# A minibinder against a DUF1877 protein from Actinomadura

A loop tryptophan, set among acidic residues, was the most distinctive feature of this site on a DUF1877 domain-containing protein from Actinomadura. A 63-residue minibinder faced it with two helices. All structures and binding effects here were computed, and would need confirming by experiment.

Target sequence: MLLARVAPAVLGECGRSVAVLDRLCSFEALAASEYLDLDWAGGGIVHVCEVLGAGAVRGLLDGGEEVNLAYRDRPDGVVEPPRAVAAEDVARCAAQLEGIGPEGLPAALPSDPDAAGTLLGEPYASMEGHPLDYMAAHFTALRRFCRVAAERRLAVVTWWD

Starting binder: RTMWERLEVMLEKLAAGRNPFLGESDDPEYPYYLEFEDDGEEVVYYFKSLYDAYKFAKKKFRR

This is the structural model for those sequences.
Amino acid sequence: MLLARVAPAVLGECGRSVAVLDRLCSFEALAASEYLDLDWAGGGIVHVCEVLGAGAVRGLLDGGEEVNLAYRDRPDGVVEPPRAVAAEDVARCAAQLEGIGPEGLPAALPSDPDAAGTLLGEPYASMEGHPLDYMAAHFTALRRFCRVAAERRLAVVTWWD
Amino acid sequence: RTMWERLEVMLEKLAAGRNPFLGESDDPEYPYYLEFEDDGEEVVYYFKSLYDAYKFAKKKFRR
């Protein structure tokens, strides 16, 4: 899963132009720091955040509104069409993420690595080592990404490549 | 959508001209395989996980 934090005006341009949205999703519209590659960590992060009382993270990663329906006609485009979450919902998600330190994540999972991997599924089930290490690294990146987005009153666009 | 379903969409979009097939094997160490045509030859790659298969396909078929 890819994320981009964008000004609301840029999001509006993406909704009006497939070409603008394509430049965004091709890493051509923004500095590299405005993007996050969450890889496959999102499903596990949503699970542990819901257990720990940060349910808005599901709205960020699994929710949102499709940015431009015409983008579905791109034959070499993304695996799933881009969705957006508005700045106010990003800010709520960021506030909930601030309530969770990375050291709090173990409490939401079985202590046995194999049981944790089975619970979370792929790619966690197939990982060498504890699934928590992979999750914690991406969780820390997501928390920082959302903090900056909230401070700058940005929306977030998500897609699958 | 699952990792399997997303990988099928990727293959359909990026490898359609190579006759791709994603399957499961009887090998518990390499439970997944991907078949496709490479330079006119049918080739098969085996993977320990769908994650490895997805990363391979992304690297192989994206430019």
């Amino acid at each position: 899963m890819l994320l981009a934090r964008v000004a609301p005006a840029v999001l509006g341009e993406c909704g009006r132009s497939v070409a603008v949205l394509d430049r965004l999703c091709s890493f051509e519209a923004l500095a590299a720091s405005e993007y996050l590659d969450l890889d496959w960590a999102g499903g596990g992060i949503v699970h542990v955040c819901e257990v720990l009382g940060a349910g808005a993270v599901r709205g960020l990663l699994d929710g949102g509104e499709e940015v431009n329906l015409a983008y579905r006609d791109r034959p070499d485009g993304v695996v799933e069409p881009p969705r957006a979450v508005a700045a106010e919902d990003v800010a709520r998600c960021a506030a909930q993420l601030e309530g969770i330190g990375p050291e709090g994540l173990p409490a939401a999972l079985p202590s046995d690595p194999d049981a944790a991997g089975t619970l979370l599924g792929e790619p966690y089930a197939s990982m060498e080592g504890h699934p928590l290490d992979y999750m914690a690294a991406h969780f820390t990146a997501l928390r920082r990404f959302c903090r900056v987005a909230a401070e700058r009153r940005l929306a977030v666009v998500t897609w699958w490549d | 959508r699952t990792m399997w379903e997303r990988l099928e969409v990727m293959l359909e979009k990026l490898a359609a001209g190579r006759n791709p097939f994603l399957g499961e094997s009887d090998d518990p160490e390499y439970p997944y395989y991907l078949e496709f045509e490479d330079d006119g030859e049918e080739v098969v790659y085996y993977f320990k996980s769908l994650y490895d298969a997805y990363k391979f396909a992304k690297k192989k078929f994206r430019r």

Binder M3, R6, Y51 and Y54 surrounded that tryptophan, target W40. The first helix also ran past the target loop holding V78, V79 and E80, while the second reached target D39 and D161. Each variant was compared with the working design, the best one up to that point.

## The first helix and the W40 patch

M3L+R6V was expected to be a much weaker binder. Binder M3 had rested against target W40, E122 and P123, while R6 lay along W40, V79 and W160 and formed a salt bridge with E80. The variant could not be placed reliably. Valine lacks arginine's reach and charge, but either mutation could have been responsible.

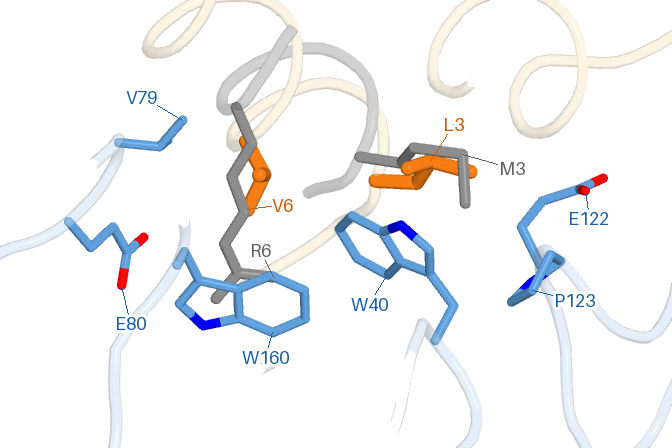
M3L and R6V near target W40, V79, E80 and P123, with old side chains gray, new ones orange and target residues blue. Throughout, dashed lines are the polar contacts of just the one model drawn; the text counts only contacts that most of the models share.

With R6F+L14R, computed binding went up, and this became the working design. Binder F6 gave up the E80 salt bridge but set its ring against target W40, V79, W160 and D161, a plausible fit for a largely hydrophobic patch. Where L14 had made no lasting contact, R14 paired with target D161 and hydrogen-bonded to the G77 backbone. The binder also shifted: its K58 switched from target D161 to D37, and R63 reached target D22. The credit could not be divided between the mutations.

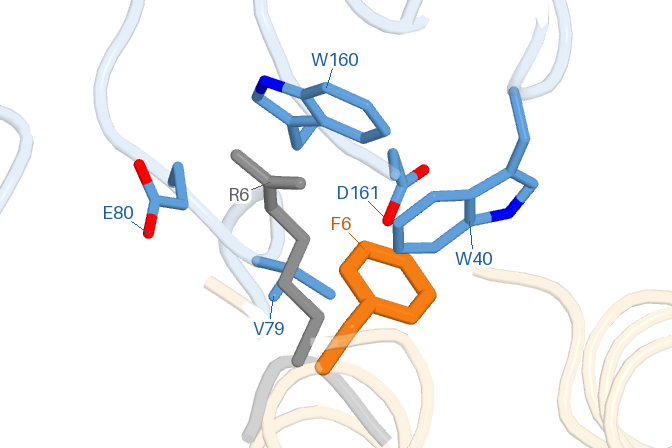
R6F beside target W40, V79, E80, W160 and D161.

R1W+R14V was predicted to be very harmful. It removed binder R1's salt bridge to target E80 and R14's links to G77 and D161, and no dependable complex emerged. Losing two positive charges against an acidic surface may explain this, though neither mutation was tested alone.

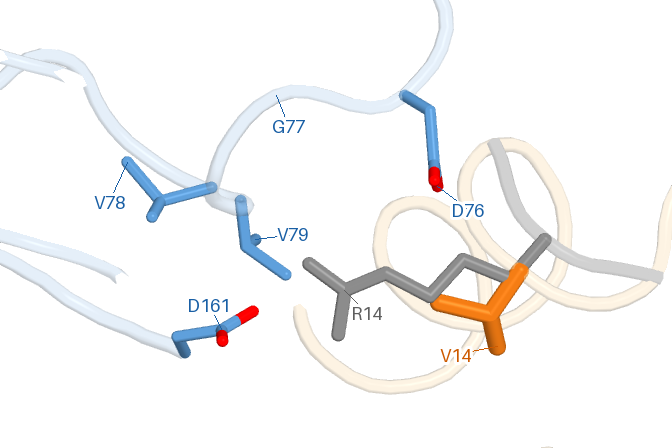
R14V, overlaid on the earlier pose, near target G77, V78, V79 and D161.

## The C-terminal tail and both helices

R63V was expected to hurt badly. The binder's last residue, R63, had formed a salt bridge with target D22, hydrogen-bonded to S26, Y71 and the D76 backbone, and lain against G77 and V78, despite the like charge of target R74 nearby. Valine held no stable contact, presumably being too short and nonpolar for this network.

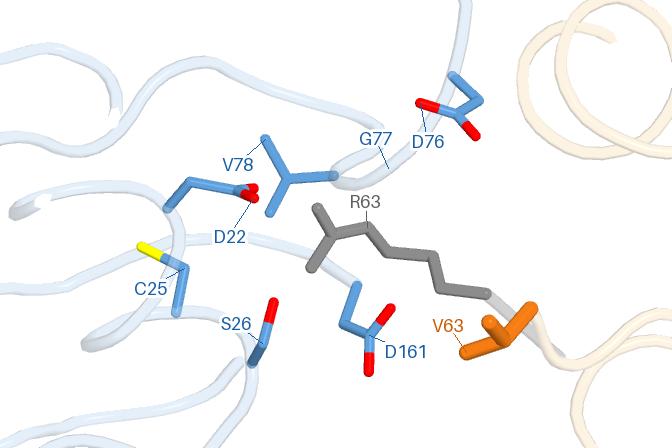
R63V near target D22, S26, D76, G77 and V78.

Computed binding fell sharply with R14M+Y51L. Binder Y51 had hydrogen-bonded to target D39 and nestled against W40, P123 and M127. Leucine has no hydroxyl for that bond, and methionine cannot reproduce R14's salt bridge to target D161. The variant's position on the target was left uncertain.

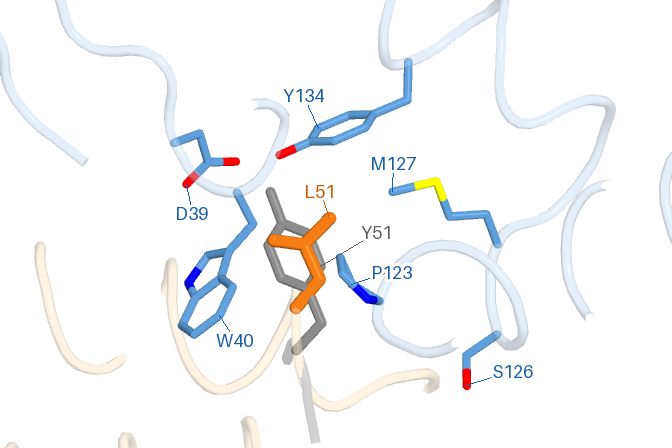
Y51L among target D39, W40, P123 and M127.

Y51L alone was also expected to be a far weaker binder. Leucine still touched target W40 but lost D39, P123 and M127. This mutation was therefore enough for a large predicted loss, suggesting that the position needed tyrosine's long ring, its hydroxyl, or both.

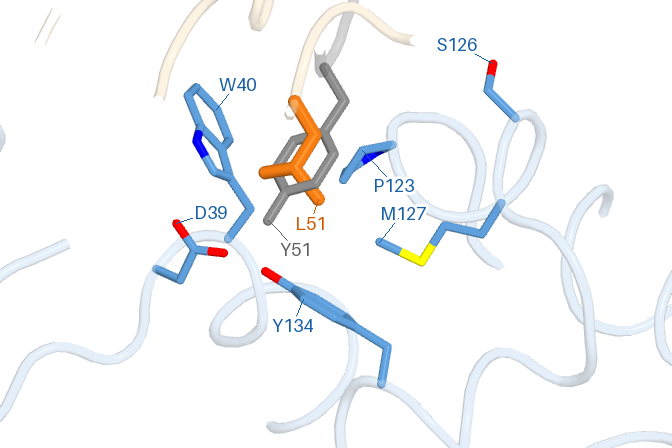
Y51L with target D39, W40, P123, S126 and Y134.

The pair F6D+R63Y was predicted to be severely harmful, and gave no trustworthy placement. Aspartate replaced the ring that had met target W40 and W160 with a negative charge near target D161, while tyrosine could not supply R63's salt bridge to D22. Either change could have been costly.

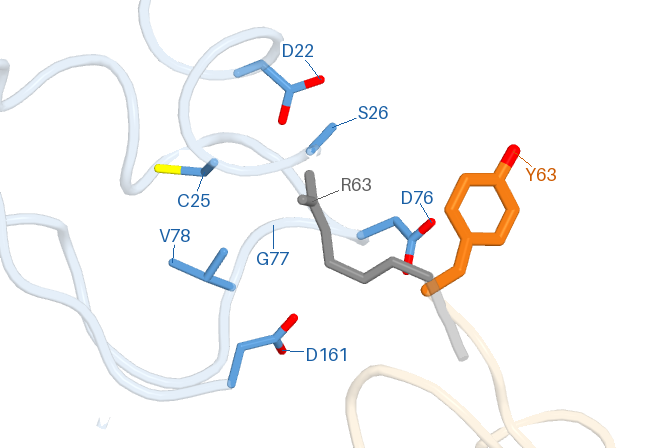
R63Y, overlaid on the earlier pose, near target D22, S26 and D76.

R63H sent computed binding steeply down. Histidine only brushed target D76 and G77, and the bonds to D22, S26 and Y71 disappeared. Although polar, it is shorter than arginine and mostly uncharged, which probably left it unable to engage them.

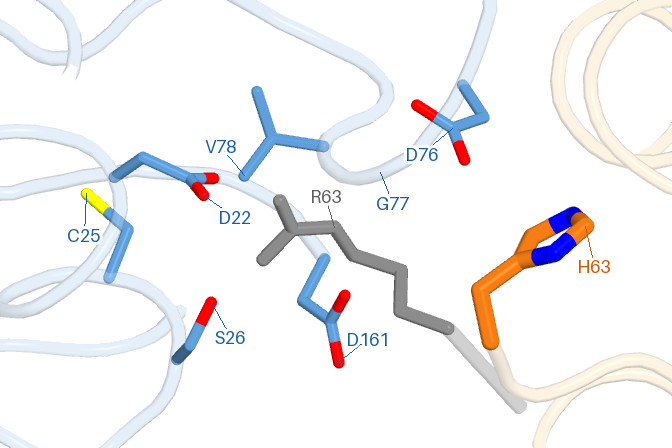
R63H near target D22, S26, D76 and G77.

R63L, too, was expected to hurt greatly. Leucine merely grazed target D76, so extra hydrophobic bulk over valine apparently offered no substitute for arginine's polar bonds. As with valine and histidine, binder F6 also lost touch with target D161.

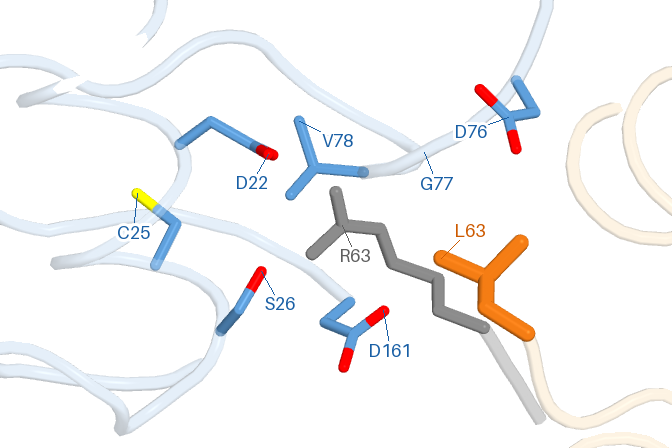
R63L near target D22, S26, D76 and V78.

R14K was predicted to be harmful. Lysine kept the salt bridge to target D161 but lost the hydrogen bond to the G77 backbone, and binder R63 let go of target Y71 and D76. A new salt bridge from binder K55 to target D39 did not compensate. Charge alone seemed insufficient: arginine's broad guanidinium group can serve two partners more readily than lysine's amine.

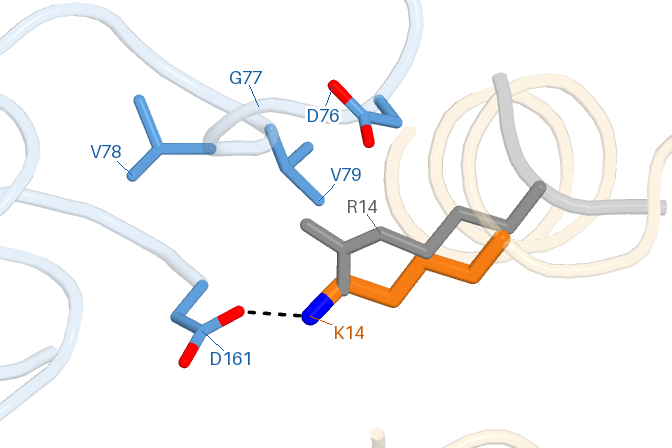
R14K near target G77, V79 and D161.

## The chain ends

R1M was expected to be a stronger binder and was carried forward as the working design. Binder R1 had touched target E80 and formed a salt bridge with it; methionine instead lay across V79, E80 and W160. Binder K13 also gained contact with target V78. Covering more of the hydrophobic patch was probably worth more than a salt bridge at the flexible end of the chain.

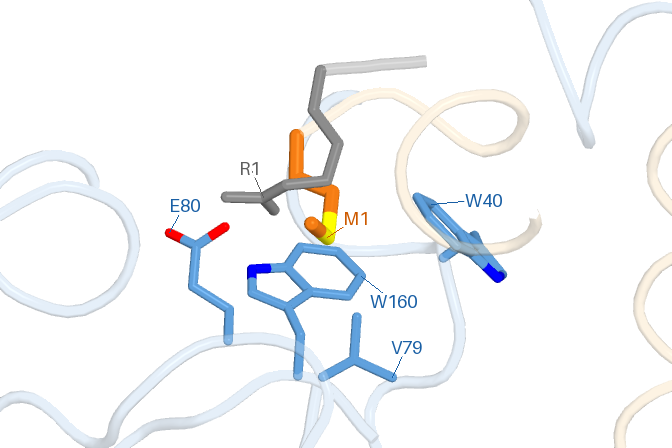
R1M beside target W40, V79, E80 and W160.

Computed binding went down with R63N. Asparagine preserved the hydrogen bond to the target D76 backbone but none of those to D22, S26 or Y71. Binder K13 also left target V78 and V79, and R14 lost G77, suggesting that the tail helped hold the first helix against this loop.

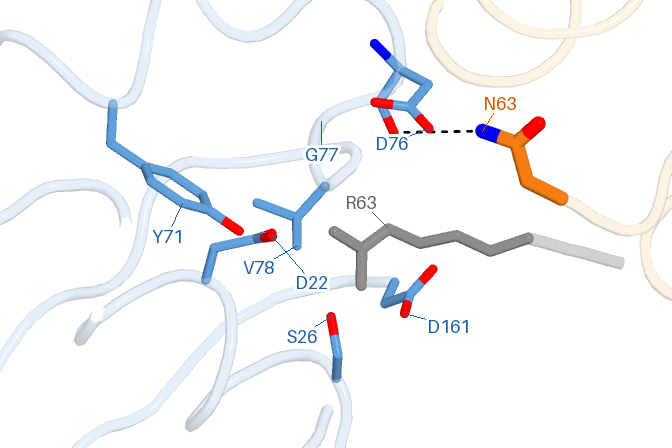
R63N near target D22, S26, Y71 and D76.

## The helix faces and the tail

K13I+R14H was predicted to be highly harmful. Binder K13 had leaned on target V78 and V79, with R14 linking G77 and D161; the variant found no convincing binding position. Both replacements shortened a side chain and removed a positive charge, and their effects could not be separated.

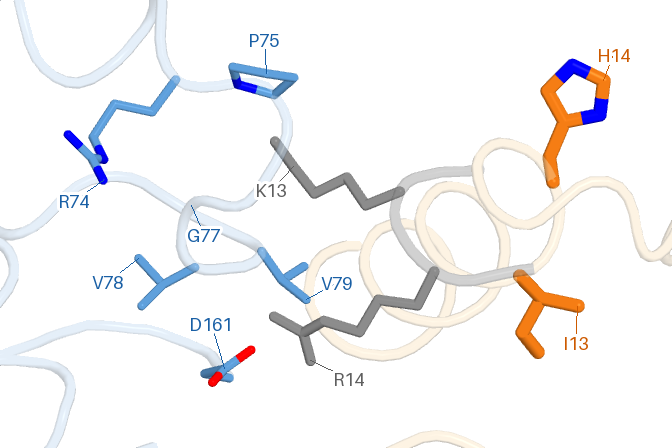
K13I and R14H, overlaid on the earlier pose, near target G77, V78, V79 and D161.

Y54W was expected to hurt. Tryptophan stayed against target W40 and touched D39, but lost the hydrogen bond that tyrosine had made to D39. Binder M1 also lost target W160, and R63 exchanged Y71 for links to D161 and the C25 backbone. The larger ring may have unsettled the fit as well as removing a useful hydroxyl.

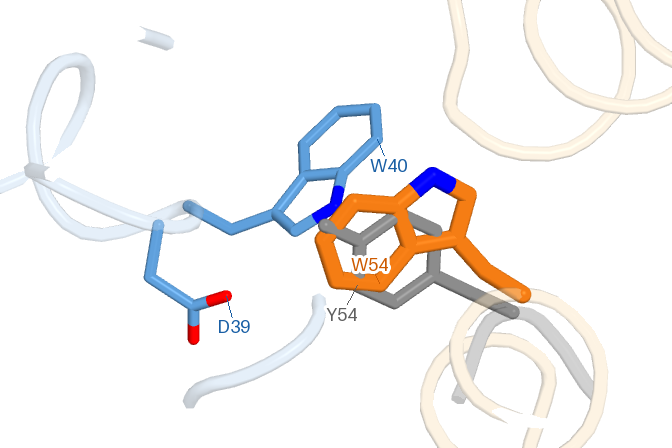
Y54W beside target D39 and W40.

V9T+M10F was predicted to be harmless, with no clear gain, and was not kept. Both binder positions touched target V79 before and after. Elsewhere, binder K13 gained a hydrogen bond to the target R74 backbone, while K58 lost D37 and R63 lost Y71. These exchanges may have roughly balanced.

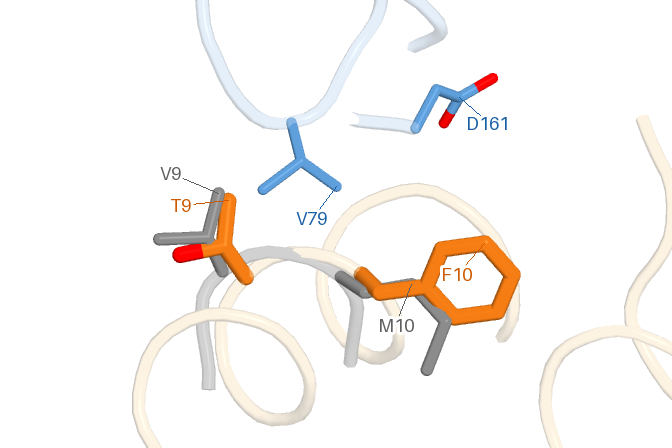
V9T and M10F near target V79 and D161.

T2I+R63K was expected to be a weaker binder. Binder position 2 only skimmed target W40 with either side chain. Lysine kept the charge at position 63, yet lost the D22 salt bridge and the hydrogen bonds, making only faint contact nearby. That made R63K the likelier cause, although it was not isolated.

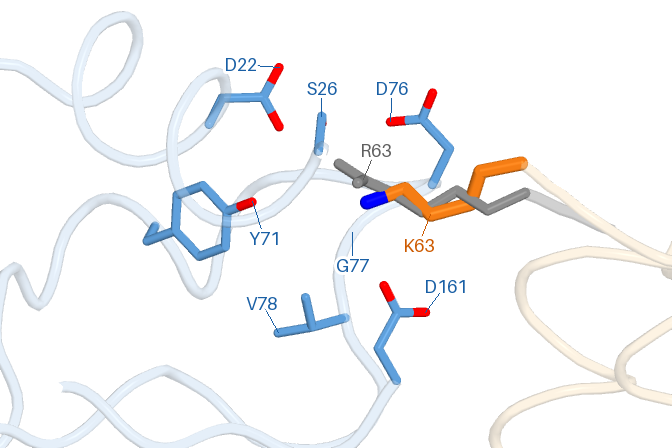
R63K near target D22, S26, Y71, D76 and D161.

## What this target wants

The best design overall carried R1M+R6F+L14R. It was expected to be a much stronger binder than the start, and its interface was modelled with confidence.

Final binder: MTMWEFLEVMLEKRAAGRNPFLGESDDPEYPYYLEFEDDGEEVVYYFKSLYDAYKFAKKKFRR

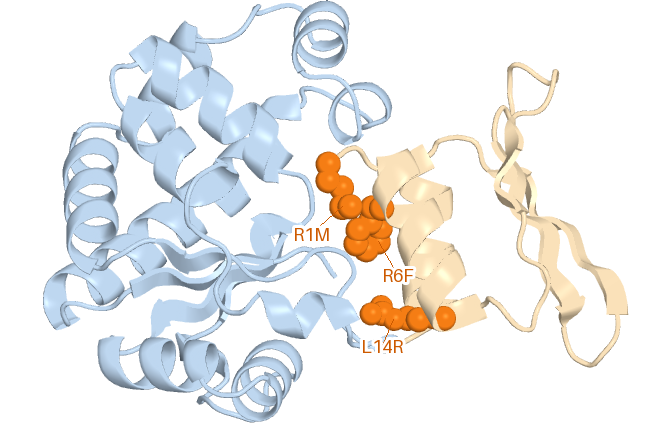
The final complex, with the target pale blue, the binder pale orange and side chains that differ from the start as orange spheres.

The predictions favored hydrophobic cover over target W40, V79 and W160, supplied by binder M1, M3 and F6, although only methionine at position 1 was shown to help on its own. They favored tyrosines at binder positions 51 and 54, each contacting target W40 and hydrogen-bonding to D39. Binder positions 9 and 10, beside target V79, tolerated the one pair of replacements tried.

Around that core, the predictions favored long, positively charged side chains able to make several bonds: binder R14 between target G77 and D161, and R63 among D22, S26, Y71 and the D76 backbone. Binder K58 added a salt bridge to target D37, but was never mutated. The results argued against shorter or nonpolar residues at position 63, against treating lysine as equivalent to arginine, and against exchanging Y51 for leucine or Y54 for tryptophan.